Q: What chemical problem does this site pose for a binder?

A: The target is a tetratricopeptide repeat protein from Paenibacillus darwinianus, possibly a single domain of it. Its site is mostly helical, mixing small alanines with larger hydrophobic and aromatic side chains and a few charges. A binder has to cover that uneven, greasy surface while accommodating the polar groups. Every structure and every effect on binding here is computed, a judgment from a model of the interface and not a measurement.

Q: The target's sequence is: GEPYLRLAAVTAGGDANKALGYLEAFRGIHSSSCEGYYRMGRIYKALGRKSEARQAFEEALHVYRSLPRYKKREERGWALRSFWARNGV

The starting design, an 88-residue minibinder, is: SSESRRRMRKLKRLVEPIVEPVAKLLRKPDTPETKENYRLFALVIEFMITEMESKAFQEKVRDPEDQELLRKLIRELKRALRKLRAKQ

The two are predicted to dock like this:
């Protein structure tokens, strides 16, 4: 929430803030799948945004846990990747 | 549905202006900071395209006019992405 916004303002320039703003606005329009949150975490990790990356990977796991069995089978690979990626941020 | 149309309106408002900040970024001097910003924009745009092309997203857009708008917005994002990648 607000603590993350304060930290982001310290570390990002104007163009970087604008790009991240697009990511955040898109998140408000579309709730991502487990795969989507994993990919989002990878973006934050690539940018050195470790706290945001961890949160995205955790959200991937939360989404996975709520899935019906047949969808869990489809997303299990992304959930496993998110679990290990969270531990490595 | 009214939620689907509201979602498409929000998406249109987000995507249609993206050409301007991308164009402004592409006109800046080629510095290490500018290259990182190209990379960041490309990553975000690539993510948006991937999500918008996903089956889960596409299945929620049933109105033919909204489907055409979605295709148009994806094309605009892909054009911006190609320009950013050409600078990397």
């Amino acid at each position: 929430g607000e603590p993350y916004l304060r930290l982001a303002a310290v570390t990002a320039g104007g163009d970087a803030n604008k790009a991240l703003g697009y990511l955040e606005a898109f998140r408000g329009i579309h709730s991502s799948s487990c795969e989507g949150y994993y990919r989002m975490g990878r973006i934050y990790k690539a940018l050195g945004r470790k706290s945001e990356a961890r949160q995205a990977f955790e959200e991937a796991l939360h989404v996975y846990r709520s899935l019906p069995r047949y969808k869990k089978r489809e997303e299990r690979g992304w959930a496993l990747r998110s679990f290990w990626a969270r531990n490595g941020v | 549905s009214s939620e689907s149309r509201r979602r498409m309106r929000k998406l249109k408002r987000l995507v249609e202006p993206i050409v301007e900040p991308v164009a402004k970024l592409l006109r800046k001097p080629d510095t290490p900071e500018t290259k990182e910003n190209y990379r960041l924009f490309a990553l975000v745009i690539e993510f948006m395209i991937t999500e918008m092309e996903s089956k889960a997203f596409q299945e929620k857009v049933r109105d033919p006019e909204d489907q055409e708008l979605l295709r148009k917005l994806i094309r605009e994002l892909k054009r911006a992405l190609r320009k950013l990648r050409a600078k990397q």

Each mutant is compared with the reference, the best design so far. What do the binder changes F41W and L43E do?

A: They are predicted to leave binding about the same, so the reference stays. In helix 2, F41 lies against the target's D15, K18, A19 and Y22. Tryptophan keeps the last three and hydrogen-bonds to the D15 backbone. Glutamate at 43 still touches the target's I43, as leucine does, while the binder's V44 loses the target's Y22. Both changes seem tolerated, though they could offset each other.

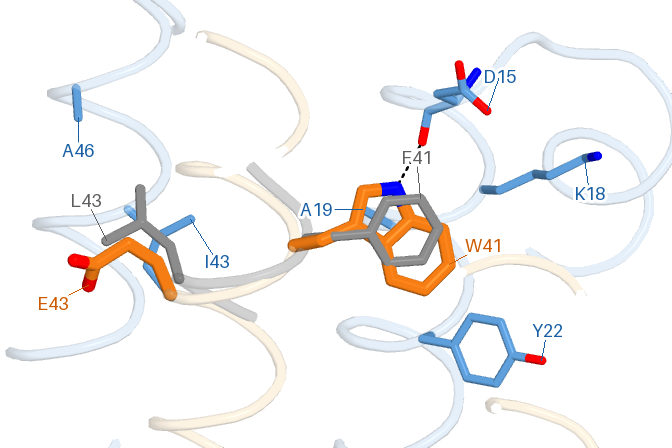
F41W and L43E near the target's D15, K18, A19, Y22, I43 and A46, with old side chains gray, new ones orange and target residues blue. Throughout, dashed lines are the polar contacts of just the one model drawn; some don't hold up in repeat predictions, and the text doesn't count them.

Q: What about F47N with F57N?

A: The pair is predicted to impair binding severely. F47, in helix 2, nestles among the target's L23, F26, G36, R39, M40 and I43, and F57, in helix 3, meets its H30. The mutant has no reliable docked arrangement. Small, polar asparagine probably cannot replace the broadly buried F47 ring, but neither change is isolated.

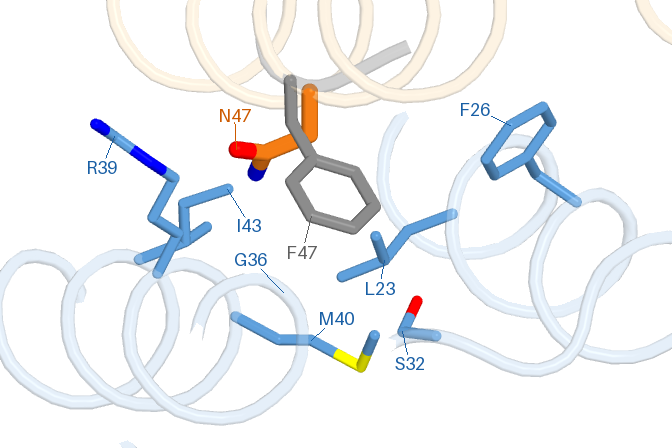
F47N laid onto the reference pose, near the target's L23, F26, G36, R39, M40 and I43.

Q: And R7Q with V44Y?

A: This is a large predicted loss. R7, in helix 1, touches the target's I29, and V44, in helix 2, fits against its A19, Y22 and L23. The mutant cannot be placed with confidence. Tyrosine may be too bulky for the valine's space, although R7Q could contribute.

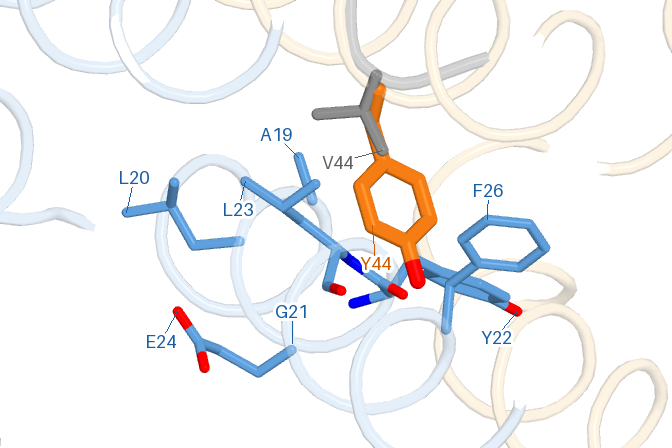
V44Y superimposed on the reference pose, near the target's A19, Y22, L23 and F26.

Q: How does L11K fare?

A: It is predicted to diminish binding sharply. L11, in helix 1, rests against the target's F26, and with lysine the docking becomes uncertain. The likely cost is putting a charge where leucine covers a hydrophobic ring.

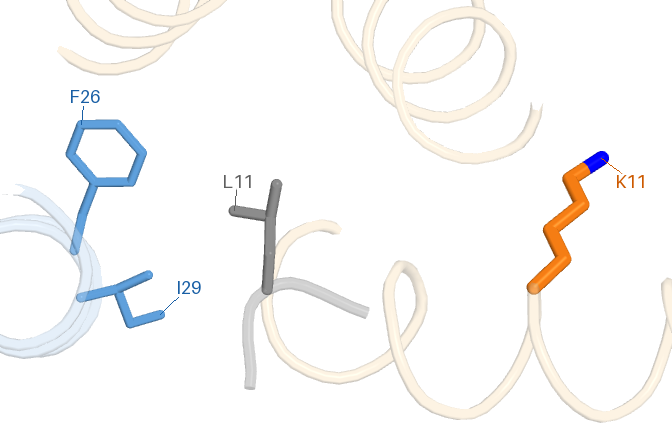
L11K laid onto the reference pose, beside the target's F26 and I29.

Q: What happens with F41L?

A: A large loss is predicted, with no dependable binding geometry. Leucine is still hydrophobic, so greasiness alone seems insufficient. A broad, flat ring may be needed to span the target's D15, K18, A19 and Y22, which fits the tolerance of tryptophan.

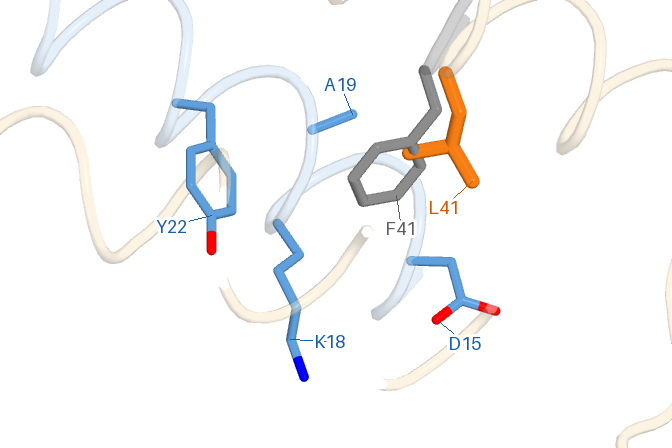
F41L overlaid on the reference pose, near the target's D15, K18, A19 and Y22.

Q: And T31S?

A: Predicted binding is essentially unchanged, and the reference stays. This binder residue sits in a loop, where neither threonine nor serine makes lasting contact with the target.

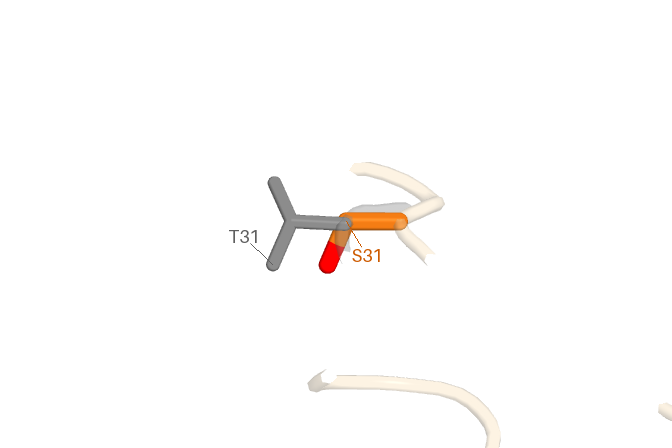
T31S, with no target residue close enough to be drawn.

Q: What does L40A do?

A: It is predicted to improve binding, and this mutant becomes the reference. L40, in helix 2, touches the target's A16, A19, L20 and L47. Alanine keeps only A16 and L47, but the binder's N37 gains a hydrogen bond to the A16 backbone. The smaller side chain may let the helix settle closer, so that a better fit outweighs the lost contacts.

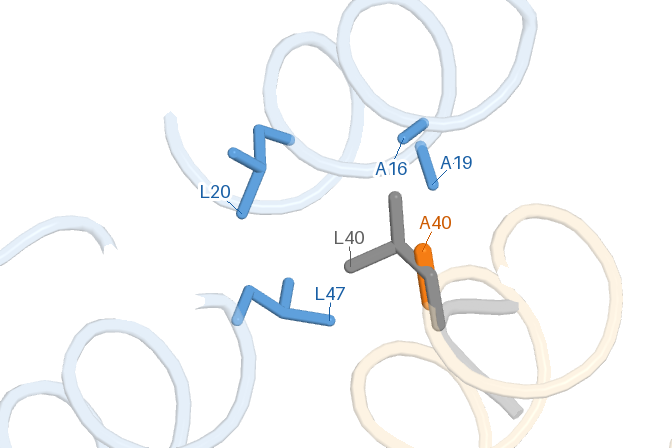
L40A near the target's A16, A19, L20 and L47.

Q: What about L11M with N37K?

A: Together they are predicted to impair binding greatly, and no trustworthy pose emerges. In the reference, L11 meets the target's F26, while N37, in helix 2, touches its D15 and bonds to its A16 backbone. Methionine is more flexible than leucine, and lysine lacks asparagine's compact amide. Either could be responsible.

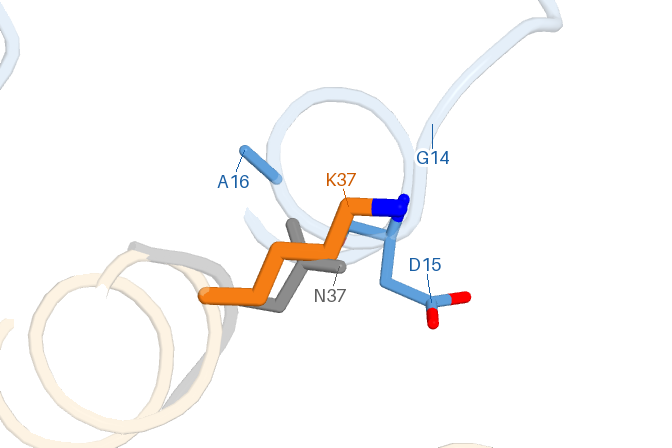
N37K laid onto the reference pose, near the target's G14, D15 and A16.

Q: And P21L?

A: The result is a large predicted loss. P21, in helix 1, sits against the target's Y22, whereas leucine only grazes Y22 and K18. The binder's P17 gains contact with Y22 as its V44 loses it. Leucine may be too large to sit well here, though these modest shifts do not explain the size of the effect.

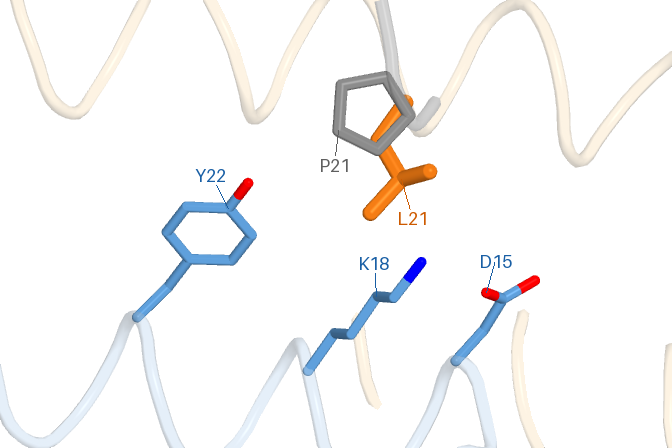
P21L near the target's D15, K18 and Y22.

Q: How does F41E fare?

A: It is predicted to diminish binding drastically, leaving the binder without a credible placement. Glutamate removes the ring that covers the target's A19 and Y22 and puts a negative charge near its D15. Since uncharged leucine also fares badly, losing the ring may be explanation enough.

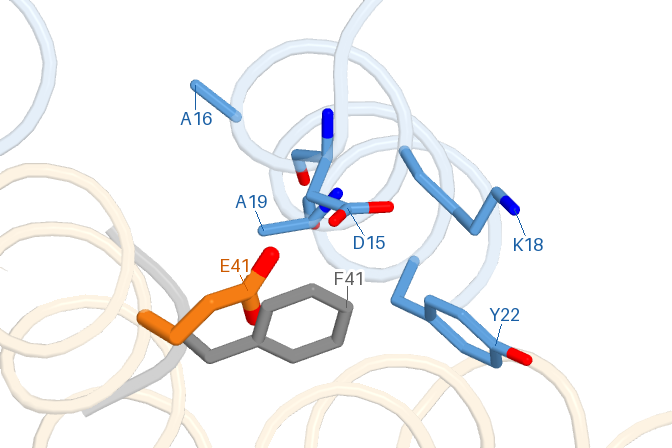
F41E superimposed on the reference pose, near the target's D15, K18, A19 and Y22.

Q: What do L43F and E51D do?

A: They bring a large predicted loss, and the pose is unresolved. Both are in helix 2. In the reference, L43 touches the target's I43 and L47, while E51 leans on its F26, hydrogen-bonds to its H30 and forms a salt bridge with its R39. Phenylalanine may crowd the interface, or the shorter aspartate may fall short of those partners.

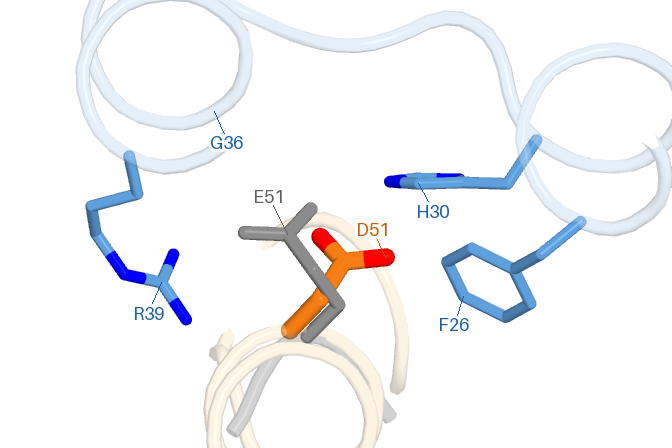
E51D laid onto the reference pose, near the target's F26, H30, G36 and R39.

Q: And M48Q with F57L?

A: This pair is predicted to impair binding heavily. M48, in helix 2, and F57 both contact the target's F26 in the reference, and F57 also meets its H30. The mutant's position on the target is uncertain. Adding polarity and removing a ring could each weaken the cover over F26, and their effects cannot be separated.

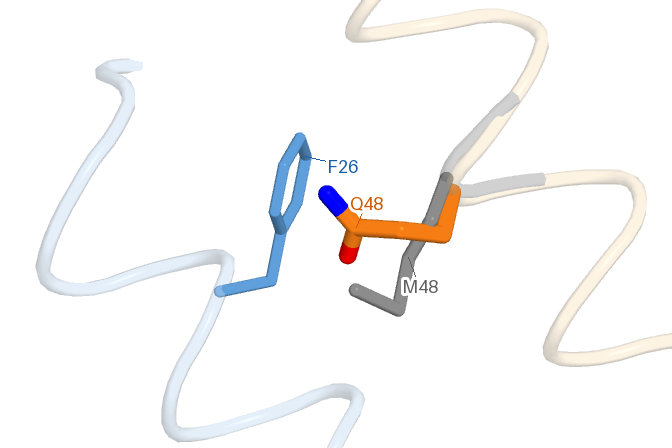
M48Q overlaid on the reference pose, beside the target's F26.

Q: What about R39Q with F41N?

A: Here the predicted loss is large, with no convincing complex. The binder's R39, in helix 2, touches the target's A46 and hydrogen-bonds to its backbone, which glutamine may be too short to do. Asparagine removes the ring at 41. That alone could suffice, judging from F41L and F41E, so the importance of the arginine remains open.

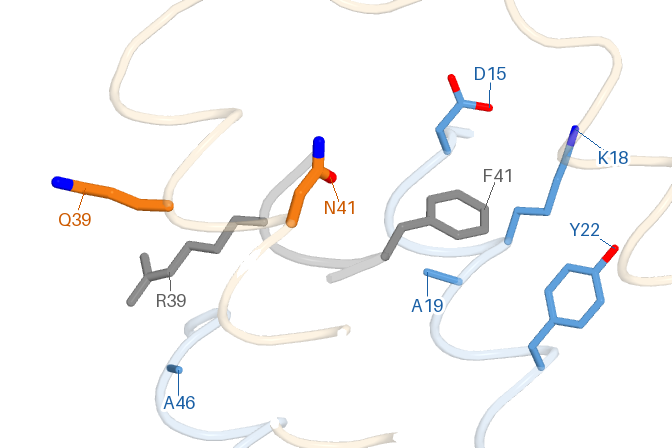
F41N and R39Q laid onto the reference pose, near the target's D15, K18, A19, Y22 and A46.

Q: What happens with N37E?

A: It is predicted to be roughly neutral and is not kept. Glutamate still touches the target's D15 but loses the bond to its A16 backbone, and the binder's K28 loses its salt bridge with D15. Neither interaction seems essential, so the N37 hydrogen bond may not be what drives the predicted gain from L40A.

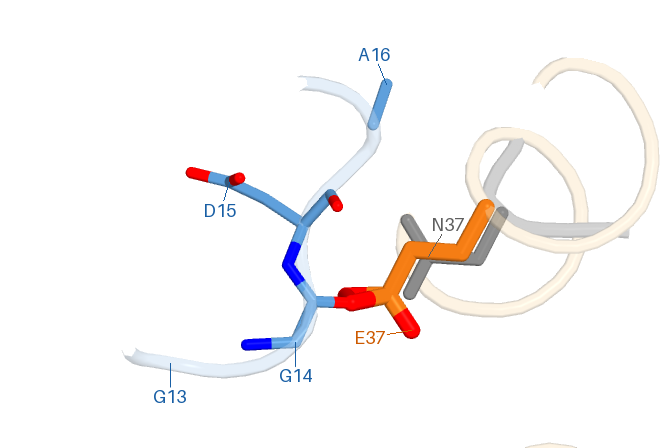
N37E near the target's G13, G14, D15 and A16.

Q: And P21A with M48I?

A: The pair is predicted to boost binding, giving a new reference. Alanine keeps proline's contact with the target's Y22, and isoleucine keeps methionine's with its F26. The binder's P17 gains Y22 while V44 loses it, E51 loses its bond to the target's H30, and M52 leaves F26. These shifts do not explain the predicted gain, and the first two also occur with P21L. Alanine may steady helix 1, or branched isoleucine may fit the ring better, but neither can be credited alone.

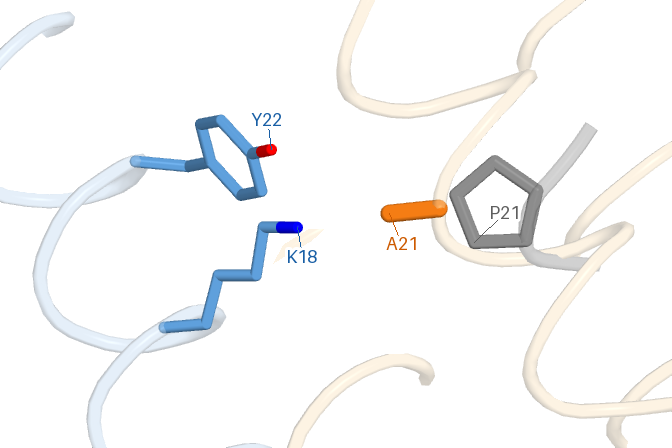
P21A near the target's K18 and Y22.

Q: What does P17G do?

A: No appreciable change in binding is predicted, so the reference stays. P17, in helix 1, lies against the target's Y22. Glycine gives up that side-chain contact but forms a backbone hydrogen bond to Y22, which may compensate.

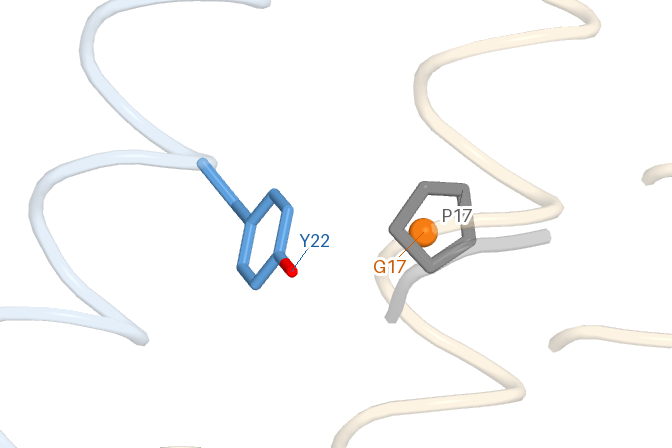
P17G beside the target's Y22.

Q: Which design is best overall?

A: The one carrying L40A, P21A and M48I. It shows a large predicted gain over the start, and its interface is modelled with confidence. Its sequence is: SSESRRRMRKLKRLVEPIVEAVAKLLRKPDTPETKENYRAFALVIEFIITEMESKAFQEKVRDPEDQELLRKLIRELKRALRKLRAKQ

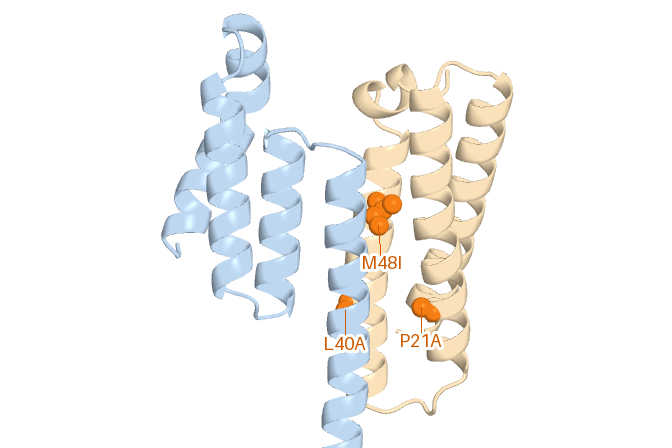
The whole final complex, with the target pale blue, the binder pale orange and side chains that differ from the start as orange spheres.

Q: What does this target want from a binder?

A: The predictions favor hydrophobic cover for the target's two rings, Y22 and F26. The binder's L14 reaches both, with P17, I18, A21 and F41 around Y22, and L11, F47, I48 and F57 around F26. The clearest preferences are an aromatic ring at binder position 41, leucine over lysine at 11, alanine over leucine at 40, and a small residue at 21.

With less certainty, because the evidence comes from paired changes, they favor phenylalanine at 47 and 57, compact valine at 44, a hydrophobic side chain at 48 and glutamate at 51. Positions 17, 31 and 37 each accept at least one alternative. The changes to avoid are those that remove interface rings, put charge against the target's F26, or add bulk where the binder's helices lie close to the target.